# Editing a minibinder against a DUF222 domain-containing protein

The target is a DUF222 domain-containing protein from an uncultured Jatrophihabitans species.

Target sequence: MSDTLVAGHALGLLAAAHTLLDDLLTVDRTGDTDDEVLAVLRETERLRRRLDAVDYRGIHEAERRGLPHAHGCKTTGRLLEQMLRVNSTTAHDRVKAAAAAGPRTGLTGEALGPVFPHVAAGQAQGVV

Starting binder: GEEEFVRFVAGAYEDLVNASREAIEKYSKESDPALGSRKIERRIIENLRTFLYFTSKALPQYLAQKRLQ

The predicted pose of the binder on its target:
């Protein structure tokens, strides 16, 4: 049921983001200046890049909970392929990127920083 | 801009060095030296692939700014 928006805080944030995207899709842009048109293109790309950083957190959480095996998949990549219907190359790249630039959890449950913390910061800011 | 790209690549290089140093430290303590050496090599290669993956994402932006000949 698509209206179960109360499940978790992250889903609530994504629902709000989808509402903002709806607004972006319907706002009248004919009054934008040339500079504004270019700025929106740049900011759209920055947002696209930042979604990778969000994705790393989701992949980390799925792995931490053992969700691939719980859903009959031998690897996280297979889970992503099956669940998101992305090809194996895309799934592999996402899992590898999350392993390098995503959060980690230590053996005692403590939060560990990413293996590549400067890369992680750059992606969180939409630099790359 | 260009400063942001250069700063990103420099940071990614620092990450590569630090991750590889950590791998060397961790697996130098391996009781089987041949196994330790193999783990070090694999981790360093993986770290380099990670570095190239992320800096390759940034490369088109950098090349456009430099006006390659």
């Amino acid at each position: 049921m698509s209206d179960t928006l109360v499940a978790g805080h992250a889903l609530g944030l994504l629902a709000a983001a989808h509402t903002l995207l709806d607004d972006l899709l319907t706002v009248d842009r004919t009054g934008d200046t040339d500079d504004e048109v270019l700025a929106v293109l740049r900011e759209t790309e920055r947002l696209r890049r930042r979604l990778d950083a969000v994705d790393y957190r989701g992949i980390h959480e799925a792995e931490r909970r053992g969700l691939p095996h719980a859903h009959g998949c031998k690897t996280t990549g297979r889970l992503l392929e099956q669940m998101l219907r992305v090809n194996s190359t895309t799934a592999h790249d996402r899992v590898k990127a999350a392993a390098a630039a995503g959060p980690r959890t230590g053996l005692t449950g403590e939060a560990l920083g990413p293996v590549f913390p400067h890369v992680a910061a750059g992606q969180a800011q939409g630099v790359v | 801009g260009e400063e942001e790209f250069v700063r990103f690549v420099a940071g990614a290089y620092e990450d590569l060095v630090n991750a590889s140093r950590e791998a060397i430290e961790k697996y130098s303590k391996e009781s089987d030296p041949a196994l330790g050496s193999r783990k070090i090599e694999r981790r360093i290669i993986e770290n380099l692939r990670t570095f190239l993956y992320f800096t390759s994402k940034a490369l088109p932006q950098y090349l456009a700014q430099k006006r390659l000949q």

Every structure and effect on binding described here is a computed estimate, not a measurement.

## The second helix and the rim of the interface

The first mutant changed the binder from R to E at position 42, R to Q at 49 and Q to I at 61. Neither arginine had a lasting target contact, and Q61 only grazed target R49 and V127. The calculation showed no preference, so the starting binder remained the working design. Q49 formed a hydrogen bond to target K96 without evident benefit, while E42 and I61 stayed clear of the target.

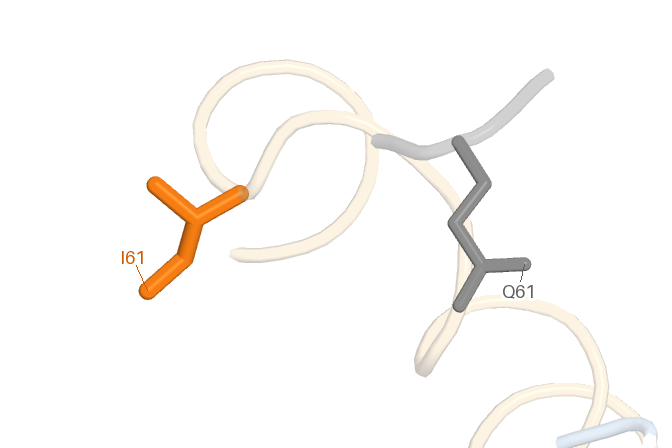
Q to I at position 61, with the old binder overlaid on the new pose, the old side chain gray and the new orange; target residues, blue in these close-ups, are too distant to appear. Throughout, dashed lines are the polar contacts of just the one model drawn; the text follows the consensus of the predictions, so the two can differ.

The next edit, A to K at position 34, replaced a binder residue away from the interface. Predicted affinity was essentially unchanged, and the edit was dropped. The lysine found no partner either.

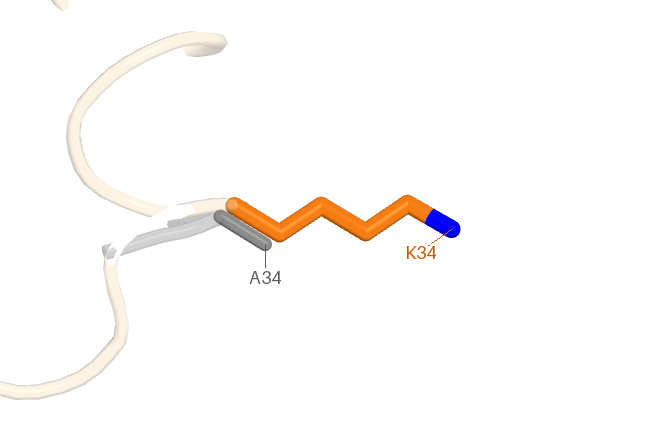
A to K at position 34, with no target residue near enough to draw.

Another mutant combined G to A at position 11, L to V at 16 and Q to Y at 61. The old residues brushed target H118, F116 and the R49/V127 pair, respectively. The calculation strongly disfavored this set. V16 settled against F116 and binder K57 paired with target D52, but binder E4 and F8 lost V127, and F8 also lost G122. The first helix may have shifted, though no single edit can be blamed.

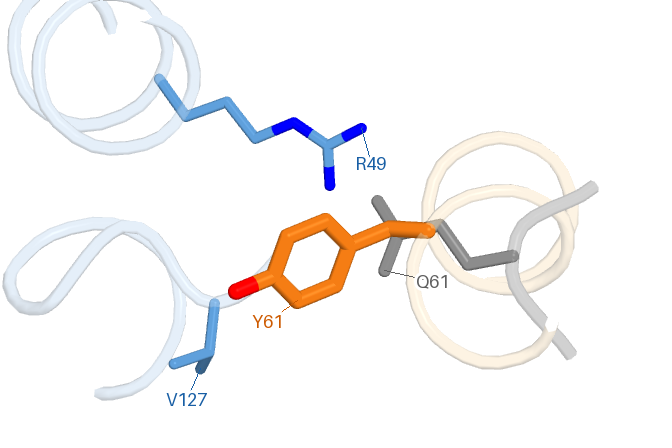
Q to Y at position 61, beside target R49 and V127.

## Around target F116 and V128

The edits S to N at position 20, R to E at 42 and T to A at 50 came together. Of the old residues, only T50 touched the target, at A100 and F116. This mutant was expected to enhance affinity and became the working design. A50 retained F116, binder L16 closed against the same ring, and binder K57 gained a salt bridge to target D52. N20 and E42 stayed out of contact. A smaller residue at 50 may have let the helices sit closer, but its contribution was not isolated.

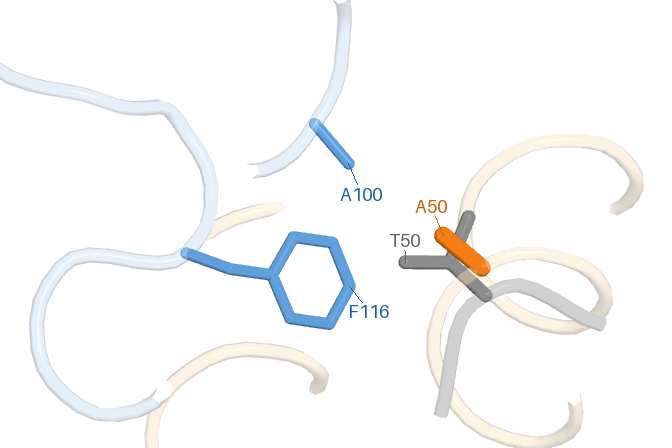
T to A at position 50, with target A100 and F116.

A single edit, F to E at position 8, replaced a ring that lay against target V119, V127 and V128. It was predicted to reduce affinity sharply. E8 kept only V128, and binder K57 and A58 both lost that valine. A carboxylate is costly to bury among nonpolar side chains, and removing the ring probably loosened the surrounding cluster.

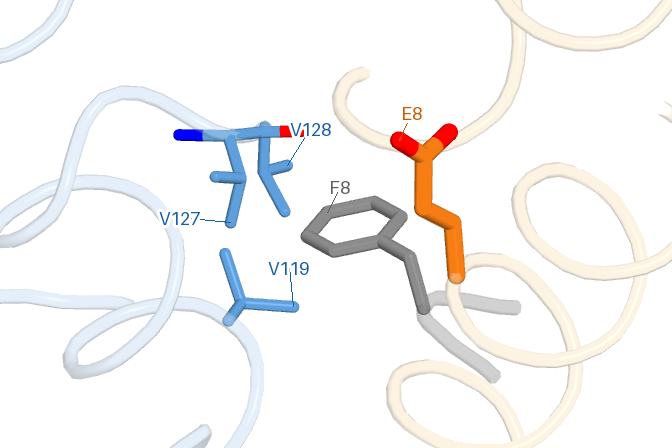
F to E at position 8, with target V119, V127 and V128.

The following mutant carried F to R at position 8, F to Y at 54 and Q to E at 61. F8 covered the valines, F54 rested on target A97, A100, A101, V119 and Q123, and Q61 leaned on target R49. The combination was heavily disfavored by the calculation. R8 held only V128 and put a positive charge near target R49. Y54 hydrogen-bonded to the backbone of A97 but kept only V119 of its packing partners. Binder Y53 lost target D93, and K57 lost D52 and V128. The new hydrogen bond and a salt bridge from E61 to target R49 apparently could not repay the lost packing.

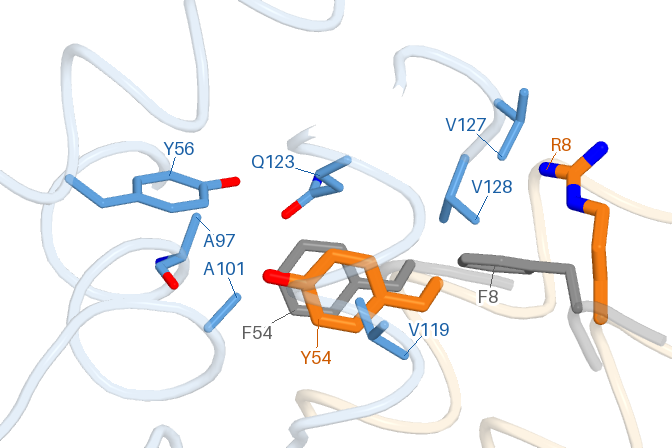
F to Y at position 54 and F to R at 8, among target Y56, A97, A101, V119, Q123, V127 and V128.

Position 50, where alanine touched target F116, was then edited from A to S. The calculation was indifferent, and alanine stayed. Serine made the same contact, suggesting that a small side chain fits here with or without a hydroxyl.

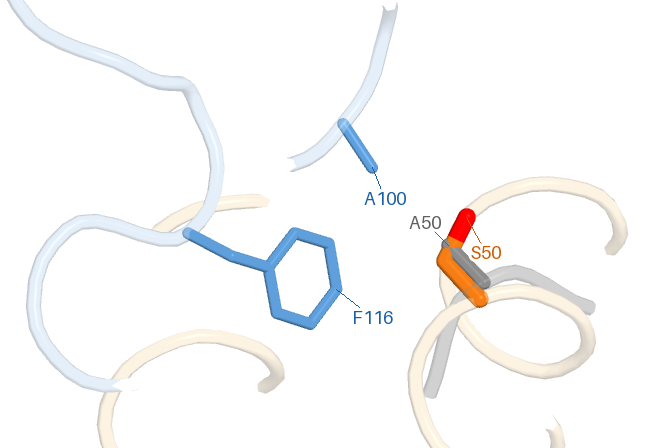
A to S at position 50, with target A100 and F116.

Next came E to D at position 22, F to A at 54 and A to E at 58. E22 skimmed target R104, F54 spanned the patch from A97 to Q123, and A58 touched V128. A large drop in affinity was predicted. D22 made no contact, A54 reached only V119, and E58 traded V128 for a salt bridge to target R49. Binder F8 and K57 lost V128 too. Again, a new charge pair seemed a poor substitute for nonpolar contact.

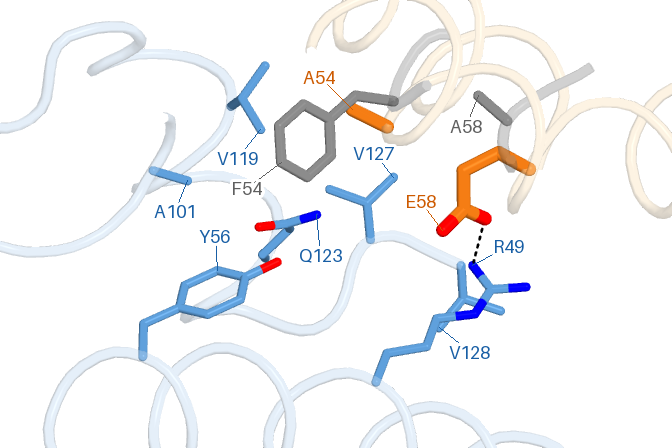
F to A at position 54 and A to E at 58, with target R49, Y56, A101, V119, Q123, V127 and V128.

## The first helix at target H118

One mutant joined E to G at position 14, D to N at 15 and E to Y at 22. E14 lay against target H118, and E22 was at the edge of R104. D15 nestled against F116, P117 and H118, hydrogen-bonding to the H118 side chain and to the backbone of H118 and V119. The calculation disfavored the mutant by a wide margin. N15 kept the packing and backbone bonds but lost the bond to the histidine side chain, while G14 and Y22 touched nothing. These target residues begin a helix, where a negative charge is generally welcome, so neutralizing D15 may have mattered. Glycine could also have destabilized the binder's own helix.

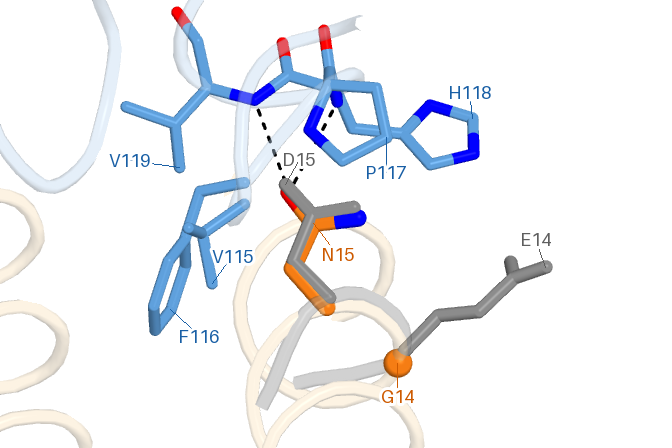
D to N at position 15 and E to G at 14, facing target V115, F116, P117, H118 and V119.

## The far end of the second helix

The edit P to K at position 60 involved a binder residue with no persistent target contact. It was favored by the calculation and was carried into the working design. K60 made no contact either, but neighboring Q61 now reached target V128. Proline lacks the backbone NH used in helical hydrogen bonding, so replacing it plausibly made this stretch more regular and positioned Q61 better.

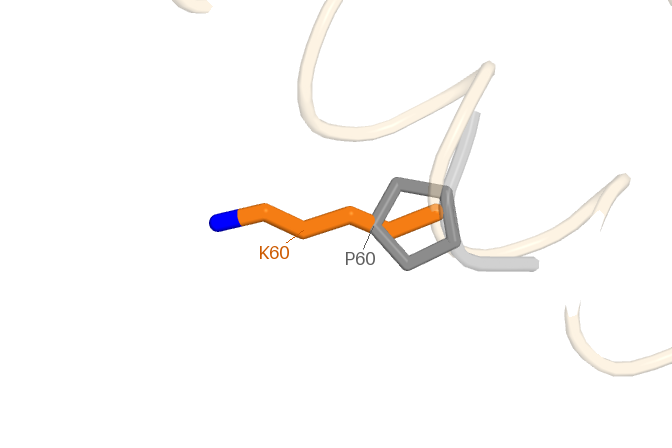
P to K at position 60, with no target residue within drawing range.

## The nonpolar face and outlying positions

A further mutant made the edits F to M at position 8, A to G at 19 and N to E at 47. F8 touched target V119 and V128, A19 grazed V115 and F116, and N47 rested on F116. These edits were expected to reduce affinity greatly. M8 kept both valines and E47 touched V115 and F116, but G19 slipped from F116 and binder A58 lost V128. Binder R43 also came near the like-charged target R104. Repulsion, a helix weakened by glycine or the loss of a rigid ring could each have contributed.

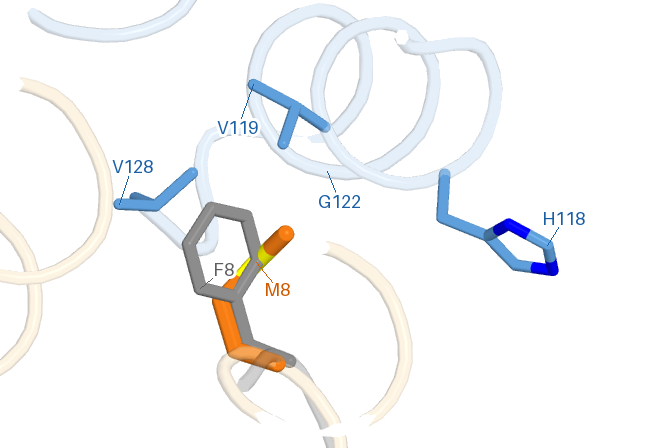
F to M at position 8, with target H118, V119, G122 and V128.

The edits V to L at position 6, S to G at 31 in the binder's loop, and R to A at 67 all replaced residues off the interface. Expected affinity held level, and none was kept. The new residues likewise stayed away from the target.

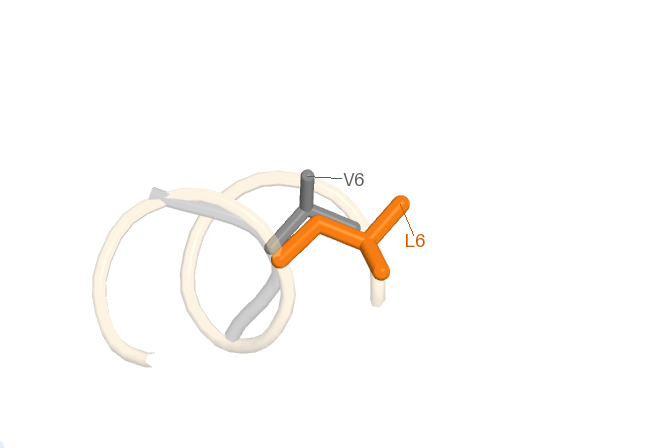
V to L at position 6, with no target residue close enough to show.

Q to I at position 61 returned on its own, with the glutamine now touching target R49 and V128. The calculation rated it on a par with the working design, which stood. I61 held the same partners, although binder A58 lost V128. This edge position apparently gained nothing from being more hydrophobic.

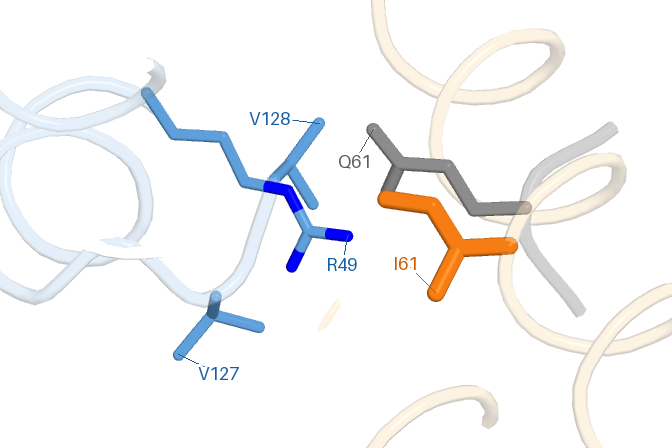
Q to I at position 61, near target R49, V127 and V128.

Another set comprised F to L at position 8, A to T at 12 and F to V at 51. F8 contacted target V119 and V128, A12 lightly met F116, H118 and V119, and F51 lay against F116. Predicted affinity fell steeply. L8 lost V119, which T12 now touched. V51 retained F116, but binder L16 lost it and A58 lost V128. Shrinking both aromatic side chains probably left the nonpolar face poorly filled, though the threonine may share the blame.

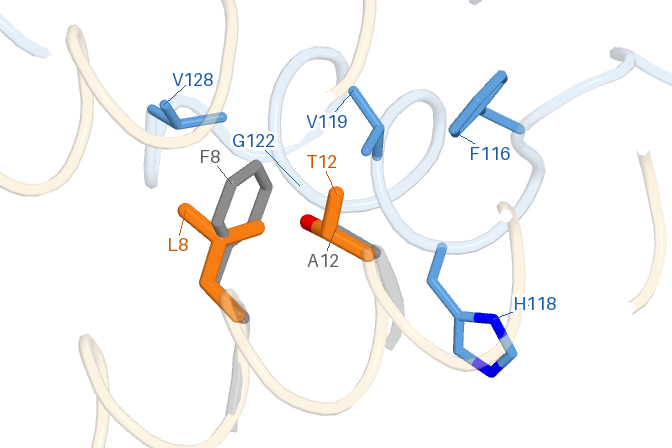
F to L at position 8 and A to T at 12, with target F116, H118, V119, G122 and V128.

V to L at position 6, a site without target partners, was also tried alone. It was neither favored nor disfavored, and valine remained. Leucine stayed clear of the target, as it had before.

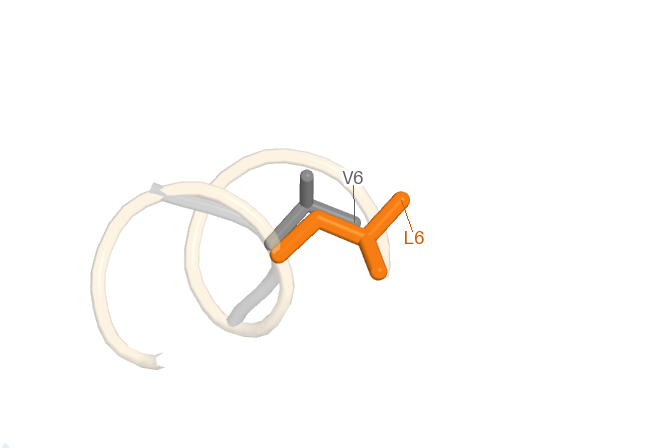
V to L at position 6 as a lone edit, with no target residue near enough to appear.

## The second helix near target K96 and R49

One mutant combined I to R at position 45, R to Q at 49 and Q to I at 61. Among the old residues only Q61 met the target, at R49 and V128. No appreciable change in affinity was predicted, and the working design was retained. R45 made no contact, Q49 brushed target K96, and I61 kept the glutamine's partners. Binder A58 lost V128 and E46 lost its salt bridge to K96, suggesting that this bridge is not essential.

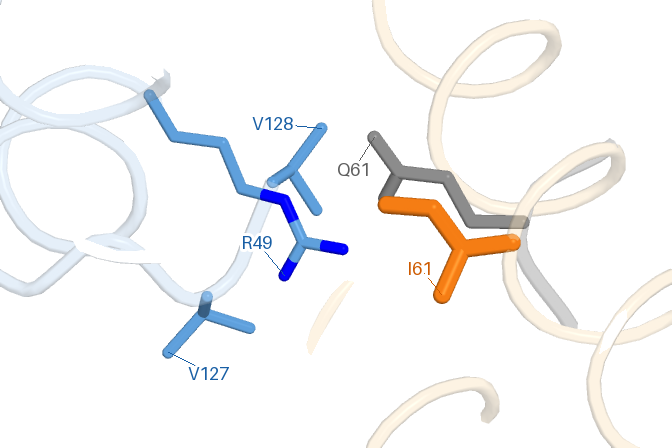
Q to I at position 61, shown with target R49, V127 and V128.

The edits L to F at position 16, E to K at 46 and Q to Y at 61 replaced residues that touched target F116, K96 and the R49/V128 pair, respectively. The calculation came out strongly against them. F16 and Y61 kept those contacts and binder F8 regained V127, but K46 had no partner and binder E22 lost a salt bridge to target R104. Since the K96 bridge had just been lost without penalty, its absence alone is an unlikely explanation. A positive charge facing K96, or crowding by the new rings, may have been responsible.

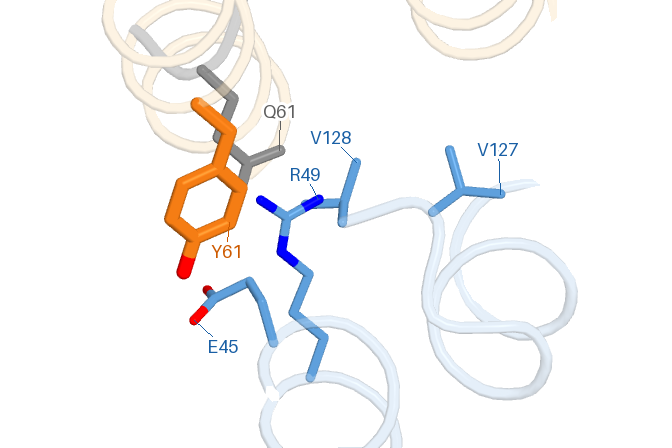
Q to Y at position 61, with target E45, R49, V127 and V128.

## What the target asks of a binder

The best design carried S to N at position 20, R to E at 42, T to A at 50 and P to K at 60. It was favored over the starting binder, and its interface was modelled with confidence.

Final binder: GEEEFVRFVAGAYEDLVNANREAIEKYSKESDPALGSRKIEERIIENLRAFLYFTSKALKQYLAQKRLQ

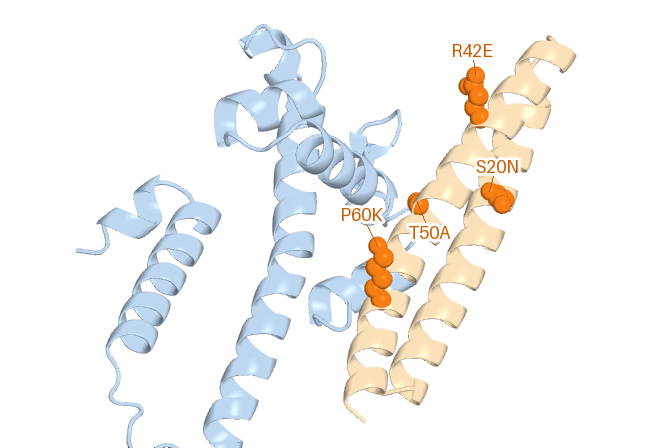
The final complex, with the target pale blue, the binder pale orange and the side chains that differ from the start as orange spheres.

The predictions favor a well-filled nonpolar face, with binder F8 against target V119 and V128, and F54 across A97, A101, V119 and Q123. Every mutant that replaced either ring was strongly disfavored, although only F to E at position 8 was tested alone. Target F116 is best surrounded by binder L16, N47, F51 and a small residue at 50, either alanine or serine. Binder K57, A58 and Q61 enclose target V128, apparently helped by a helix without proline at 60.

Among polar contacts, the predictions favor keeping binder D15 bonded to target H118 and the adjoining backbone, with E14 alongside. Binder E22 and E46 complement target R104 and K96, though the latter pairing seemed dispensable. They argue against charge at position 8 and against trading nonpolar packing for salt bridges. Less certainly, since these edits came in groups, they discourage glycine at 14 or 19, lysine at 46 and tyrosine at 61.